The target is a nucleotidyltransferase from Bacteria candidate phyla.

Target sequence: MYRGTFSQDKGDLPVASKKDKVIREIKTLVKTLGEKGISIKVAYLFGSYARGNPNEWSDIDILLVSDNFCGIRFYDVEKLLPLTRGYNNLIEFHPLKTEDFNTKDLFIKEILDTGIRIR

Starting minibinder: METNEELSRRYHRIIVLGAPDPLLKAKKQLKLHQYILKSRNLSPRRRRQVEIYIEITKKFIKKMEQ

Predicted starting complex, target first:
């Protein structure tokens, strides 16, 4: 008489399943960063993964906004690398200090227009 | 204390030379940073930092493709 929950099969989804896996990995990464002292206020997935047409070499582009970044891209990326070991090595970090997160910047406007909000 | 040149060269070593395929990574880095220069509102100091890194990356690509 019971209808089983096993009638749903999530494992067979093709491209959408890959995007969903990436989004879940990024959510876990954001949580981990918070536990390690980098509180993420805003996060976006953008680029080819957000558009739904990545190839096997495509970066996973993520925007990360935090007060804990200093605003010098190279220092902020270097800060992230040891904290995110074991995550997908195709991830390309785009850290921003909170005060630099504004829509007058064409880079940021494009991400807001075409990206997928994670946080 | 660290100059823009010193920072850019260290970043190249960590990001590009540390990648599984340094030439592919360098090409991706070049494309990304050229886009950053075009699309971001950067202070003159930050713009100069990115410009130096682009030149280092271009020279590396040229060397690897000889």
């Amino acid at each position: 008489m019971y209808r089983g929950t096993f009638s749903q099969d999530k494992g067979d989804l093709p491209v959408a399943s890959k995007k969903d896996k990436v989004i879940r990995e990024i959510k876990t990464l954001v949580k981990t960063l918070g536990e390690k002292g980098i509180s993420i206020k805003v996060a976006y997935l953008f680029g080819s993964y957000a558009r739904g047409n990545p190839n096997e070499w495509s970066d996973i582009d993520i925007l990360l906004v935090s007060d804990n970044f200093c605003g010098i891209r190279f220092y902020d990326v270097e800060k992230l690398l040891p904290l995110t070991r074991g995550y997908n090595n195709l991830i390309e970090f785009h850290p921003l200090k909170t005060e630099d997160f504004n829509t007058k910047d064409l880079f940021i406007k494009e991400i807001l227009d075409t990206g997928i909000r994670i946080r | 204390m660290e100059t823009n040149e010193e920072l850019s060269r260290r970043y190249h070593r960590i990001i590009v030379l540390g990648a599984p395929d340094p030439l592919l990574k360098a090409k991706k880095q070049l494309k990304l940073h050229q886009y950053i220069l075009k699309s971001r509102n950067l202070s003159p100091r930050r713009r100069r930092q990115v410009e130096i890194y682009i030149e280092i990356t271009k020279k590396f690509i040229k060397k690897m493709e000889q």

Every structure and every verdict on binding here comes from prediction, not measurement.

What happens with arginine in place of the binder's Leu24, a helix 2 residue that only grazes the target's Trp57? The modelled interaction gets stronger, and this variant becomes the template, the design on which further mutations are made. Arg24 rests against Trp57, plausibly because a long, positively charged side chain suits an aromatic face. The gain comes even though the binder's Tyr11 and Asn41 each give up some contact.

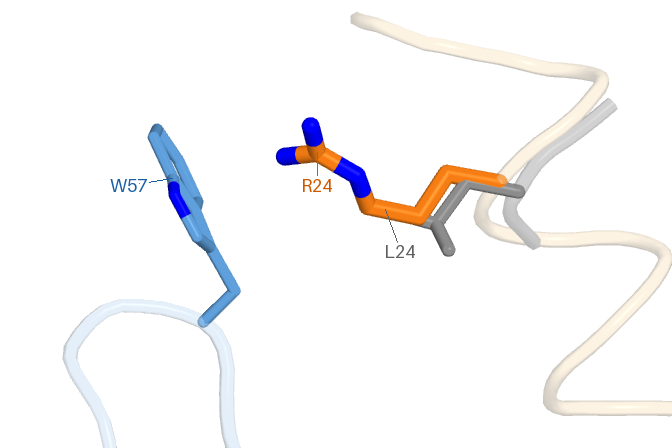
Arginine in place of Leu24 beside Trp57, with the old side chain gray, the new one orange and target residues blue. Each close-up shows one of several predicted models, with close polar atoms joined by dashes; the discussion ignores those that don't recur across predictions.

How does arginine fare in place of Lys28, which reaches from helix 2 to the target's Asp59 and the backbone of Trp57? The ranking hardly moves, so the template keeps lysine. Arginine holds the salt bridge to Asp59 but drops the backbone hydrogen bond, suggesting that charge matters more here.

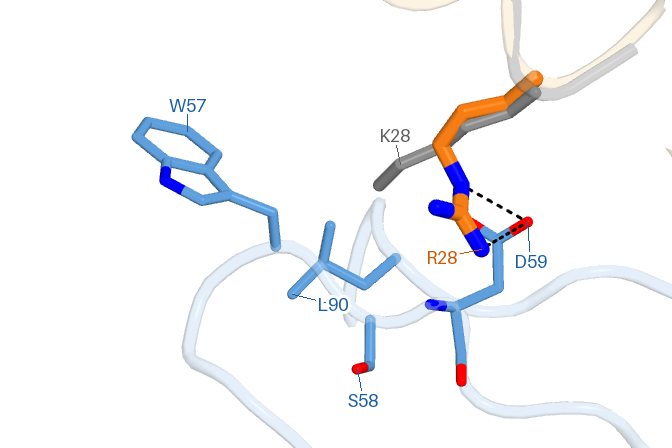
Arginine in place of Lys28, near the target's Trp57, Ser58 and Asp59.

What about methionine in place of Gln29, with aspartate in place of Arg46? Gln29, on helix 2, hydrogen-bonds to the target's Glu92, while Arg46, on helix 3, brushes Gly71 and Ile72. This trial ranks far lower. Methionine lies against Glu92 but cannot donate a hydrogen bond, and aspartate brings negative charge near the target's Asp100. Either could be responsible.

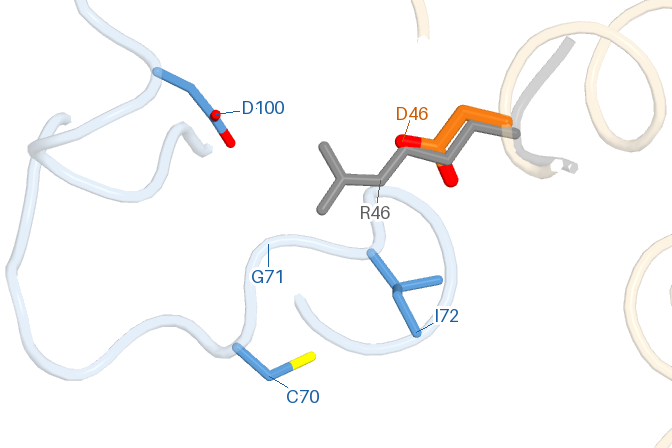
Aspartate in place of Arg46, near the target's Gly71, Ile72 and Asp100.

What comes of phenylalanine in place of Arg10, isoleucine in place of Arg24 and arginine in place of Gln49? Arg10, on helix 1, pairs with the target's Glu78, Arg24 leans on Trp57, and Gln49, on helix 3, skims Ile72 and Phe74. The modelled interaction gets much weaker, and the binder can no longer be placed reliably. Losing the original arginines is a plausible cause, but there are no trustworthy contacts to check.

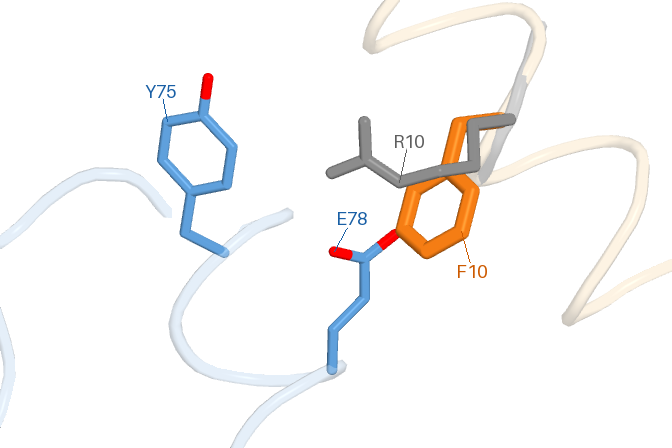
Phenylalanine in place of Arg10, laid onto the template's pose beside the target's Tyr75 and Glu78.

How does the binder respond to isoleucine in place of both Tyr11 and Pro20, plus valine in place of Arg40? Tyr11, on helix 1, meets the target's Phe74 and Val77. In the binder's loops, Pro20 grazes the target's Asn89, and Arg40 forms a salt bridge with Asp105 while touching Phe107. The variant ranks far lower. Ile11 now meets Phe74 and Glu78, Ile20 reaches Trp57, and Val40 keeps only Phe107. The lost salt bridge may matter, though contacts shift elsewhere too.

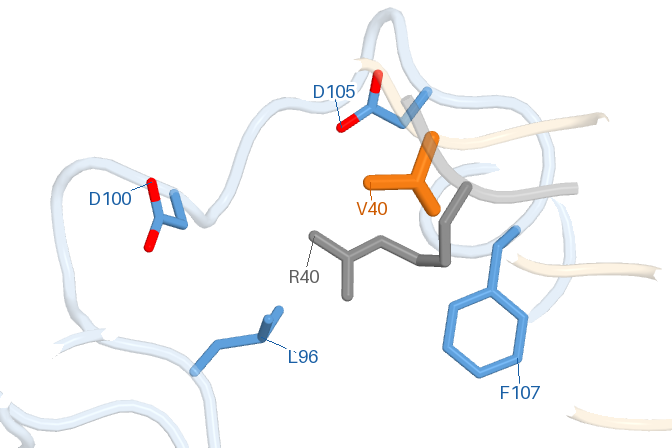
Valine in place of Arg40, near the target's Leu96, Asp105 and Phe107.

Does lysine in place of Arg10, the partner of the target's Glu78, make a difference? It does: the modelled interaction gets weaker. Lysine still forms the salt bridge and also lies against Glu78, so the contacts do not explain the drop. Arginine's broader charged tip may simply fit this carboxylate better.

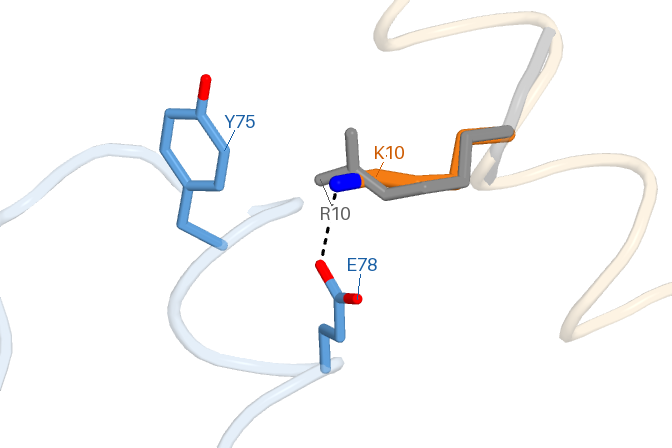
Lysine in place of Arg10, beside the target's Tyr75 and Glu78.

What if helix 2 takes tyrosine in place of Arg24, valine in place of Leu32 and arginine in place of Tyr35? On the target, Arg24 touches Trp57, Leu32 spans Glu92 and His94, and Tyr35 meets Phe107. The combination ranks lower. Tyr24 still reaches Trp57, but the shorter Val32 loses His94 and Arg35 finds no lasting partner. Thinner packing is a likely reason, though no mutation is isolated.

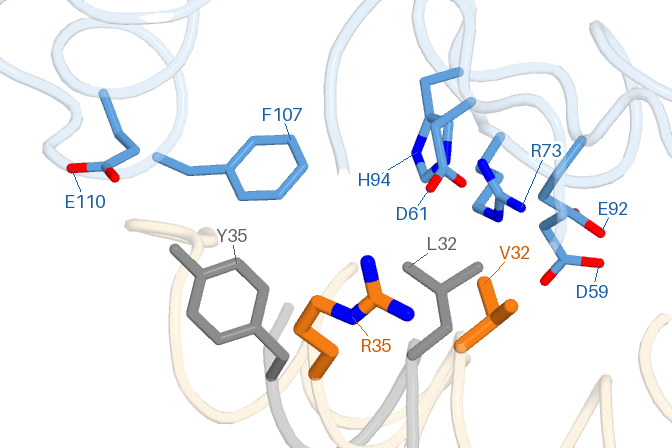
Valine in place of Leu32 and arginine in place of Tyr35, near the target's Glu92, His94 and Phe107.

And tyrosine in place of Ile15, a helix 1 residue in light contact with the target's Val77 and Leu81? The modelled interaction gets much weaker. Yet tyrosine settles against both residues and hydrogen-bonds to the target's Glu92, and further hydrogen bonds appear elsewhere. The contacts leave this result unexplained, a reminder that a busier interface need not rank higher.

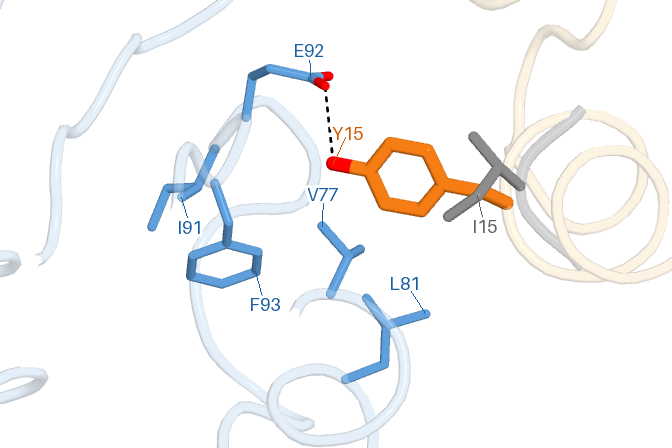
Tyrosine in place of Ile15, among the target's Val77, Leu81 and Glu92.

Where does serine in place of His33, together with aspartate in place of Arg46, leave the design? His33, on helix 2, hydrogen-bonds to the target's Arg73 and rests on Phe74, while Arg46 brushes Gly71 and Ile72. It ranks lower. Neither new residue holds a steady contact. Serine is probably too short to do the histidine ring's work, although the charge reversal at position 46 may contribute.

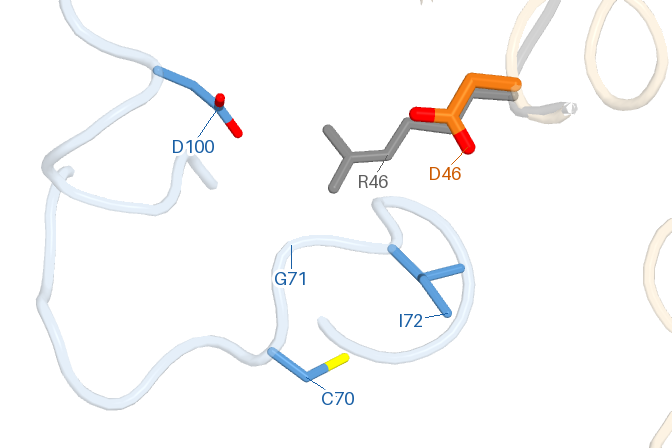
Aspartate in place of Arg46, with the target's Cys70, Gly71, Ile72 and Asp100.

What follows from arginine in place of Lys28 alongside asparagine in place of Gln29? Lys28 engages the target's Trp57 and Asp59, and Gln29 hydrogen-bonds to Glu92. The pair ranks far below the template. Arg28 adds a salt bridge to the target's Asp61, but Asn29 scarcely reaches Glu92, and the binder's His33 and Ile36 let go of the target's Arg73. Since Arg28 alone changes little, suspicion falls on the shorter amide at position 29, or on the combination.

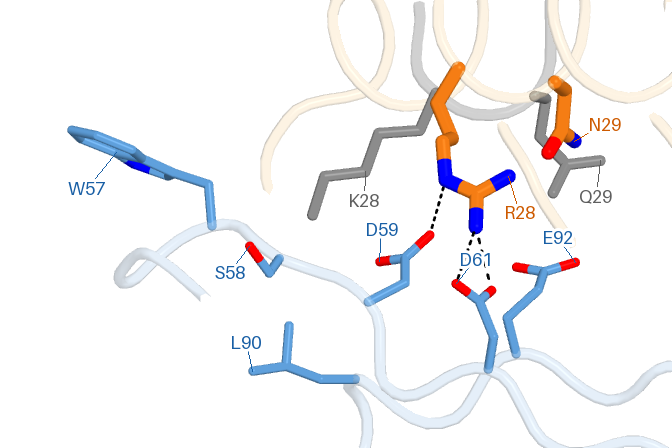
Arginine in place of Lys28 and asparagine in place of Gln29, near the target's Asp59, Asp61 and Glu92.

How does helix 1 do with phenylalanine in place of Leu7, leucine in place of Arg10 and valine in place of Ile15? Leu7 sits against the target's Phe74 and Tyr75, Arg10 pairs with Glu78, and Ile15 skims Val77 and Leu81. The modelled interaction gets far weaker, with no dependable arrangement of the complex. Removing the charge at position 10 is again a possible cause, but its share cannot be separated out.

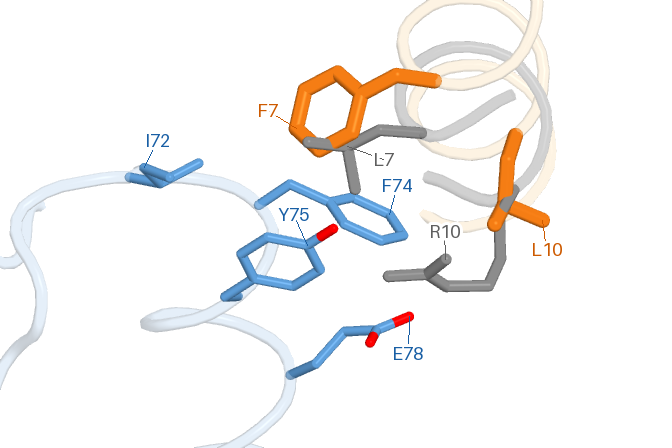
Phenylalanine in place of Leu7 and leucine in place of Arg10, with the target's Phe74, Tyr75 and Glu78.

What does isoleucine do in place of both Asn41 and Val50? The loop residue Asn41 hydrogen-bonds through its backbone to the target's Asp105, and Val50, on helix 3, has no regular partner. This trial ranks higher and becomes the template. Ile41 keeps the backbone bond and adds packing against the target's Lys104 and Asp105, while Ile50 just reaches Phe74. Either may help by covering more surface without sacrificing a polar contact.

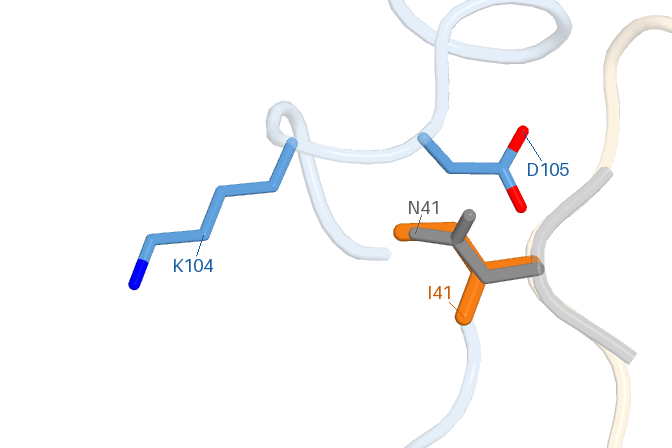
Isoleucine in place of Asn41, beside the target's Lys104 and Asp105.

What is the effect of valine in place of Lys28, leucine in place of Arg40 and glutamine in place of Arg46? In this template the old residues form salt bridges with the target's Asp59, Asp105 and Asp100, respectively. The modelled interaction gets much weaker. Val28 touches Asp59, Leu40 lies against Asp105, Phe107 and Ile108, and Gln46 bonds to the backbone of Gly71, but none is charged. Nonpolar packing seems a poor substitute for charge pairing on this acidic surface.

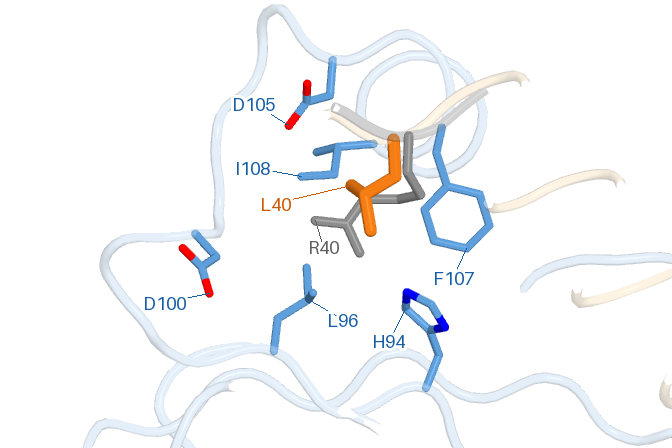
Leucine in place of Arg40, near the target's Asp105, Phe107 and Ile108.

What if glutamine in place of Arg46 comes instead with proline in place of Gly18? Arg46 contacts the target's Gly71 and Asp100, while Gly18, on helix 1, has no steady contact. The ranking is about level, and the template stays. Pro18 also lacks a partner, and Gln46 hydrogen-bonds to Asp100 and the Gly71 backbone. Charge at position 46 therefore looks dispensable, which points to positions 28 and 40 in the previous trial.

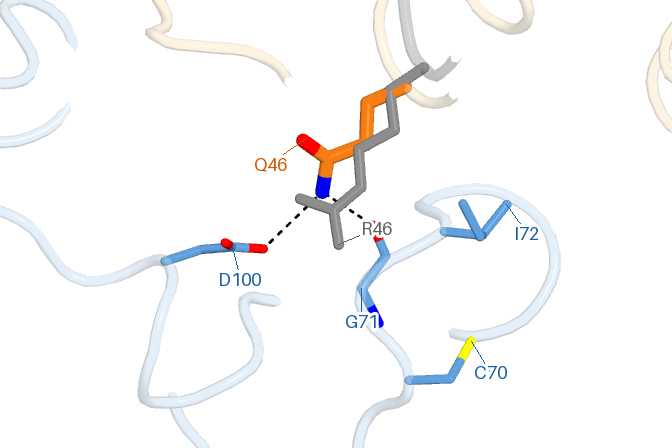
Glutamine in place of Arg46, near the target's Gly71, Ile72 and Asp100.

How about glutamine in place of Leu32, glutamate in place of Arg40 and tryptophan in place of Tyr53? Leu32 touches the target's Glu92 and His94, Arg40 engages Asp105 and Phe107, and Tyr53, on helix 3, meets Phe74. The result ranks far lower. Gln32 hydrogen-bonds to His94 and Trp53 keeps Phe74, but Glu40 disengages and the binder's His33 loses its contacts. Repulsion between Glu40 and Asp105 is a reasonable, though unisolated, explanation.

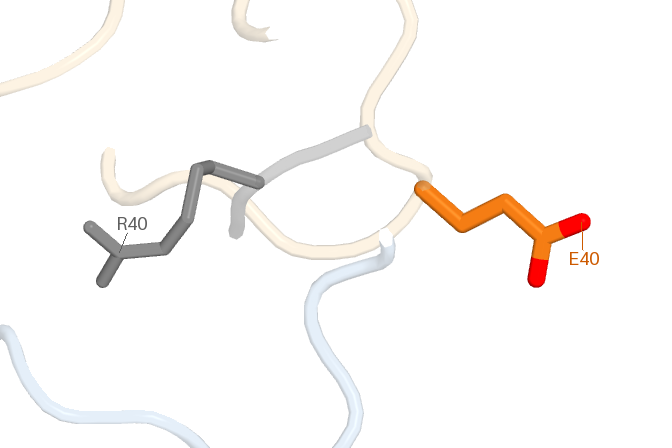
Glutamate in place of Arg40, with the old binder laid onto the new pose and no target residue near enough to draw.

What results from tyrosine in place of Ser39, glutamine in place of Arg46 and leucine in place of Gln49? Ser39, at the end of helix 2, makes backbone hydrogen bonds with the target's Leu106 and Phe107. Arg46 engages Gly71 and Asp100, and Gln49 skims Ile72 and Phe74. The modelled interaction gets stronger, and all three mutations enter the template. Tyr39 lies against Leu106 and Phe107, though the backbone bonds go, Leu49 nestles against Ile72 and Phe74, and Gln46 keeps the bond to Gly71. Fuller coverage of these hydrophobic patches probably explains the gain, but no single mutation can claim it.

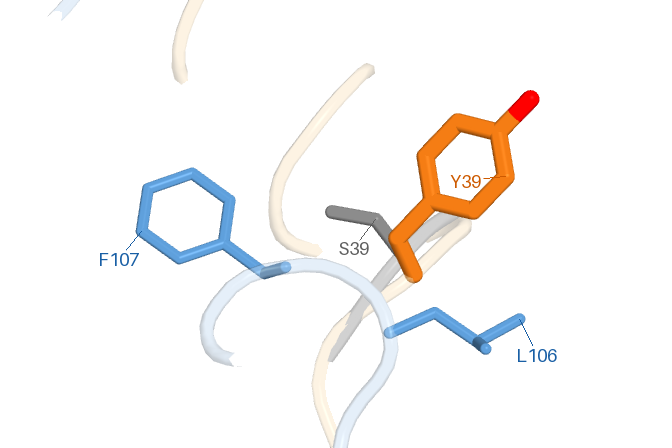
Tyrosine in place of Ser39, beside the target's Leu106 and Phe107.

What changes with tyrosine in place of Lys25 and lysine in place of Ile41? Lys25, on helix 2, forms a salt bridge with the target's Glu92, and Ile41 rests on Lys104 and Asp105. This variant ranks lower and is set aside. Lys41 preserves the isoleucine's contacts, but Tyr25 only grazes Glu92, and the binder's Lys28 and Arg40 lose some contact. The missing salt bridge may be the cost, as may a positive charge beside the target's Lys104.

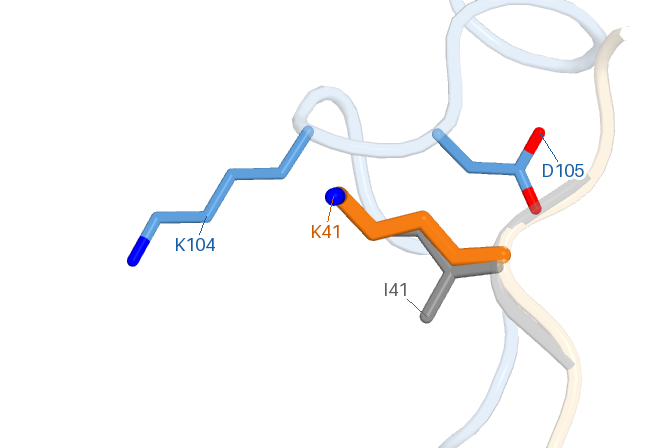
Lysine in place of Ile41, beside the target's Lys104 and Asp105.

The best design overall carries Arg24, Tyr39, Ile41, Gln46, Leu49 and Ile50. It ranks far higher than the start, and its interface is predicted with confidence.

Final sequence: METNEELSRRYHRIIVLGAPDPLRKAKKQLKLHQYILKYRILSPRQRRLIEIYIEITKKFIKKMEQ

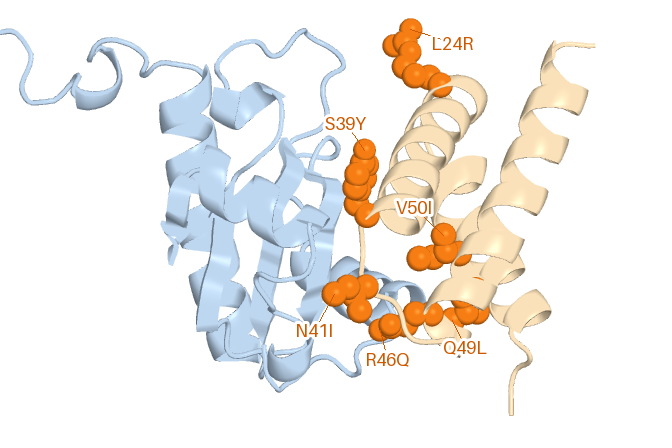
The final complex, with the target pale blue, the binder pale orange and the side chains that differ from the start as orange spheres.

The predictions favor a binder that meets this target's acidic residues with positive charge: Arg10 for the target's Glu78, Lys25 for Glu92, Lys28 for Asp59 and Arg40 for Asp105. Position 10 prefers arginine to lysine, whereas position 28 accepts either. The binder's Arg24 suits the target's Trp57, and its Gln29 and His33 appear to have the reach needed to hydrogen-bond to Glu92 and Arg73.

Around these polar contacts, the models favor hydrophobic and aromatic side chains. The binder's Leu7, Tyr11, Leu49, Ile50 and Tyr53 gather around the target's Phe74, its Tyr35 and Tyr39 cover Phe107, its Leu32 meets His94, and its Ile41 lies along Lys104 and Asp105.

They disfavor tyrosine at binder position 15. On the less direct evidence of combined mutations, they also disfavor removing the positive charge at 10, 25, 28 or 40, placing acids at 40 or 46, and shortening the side chains at 29, 32 or 33.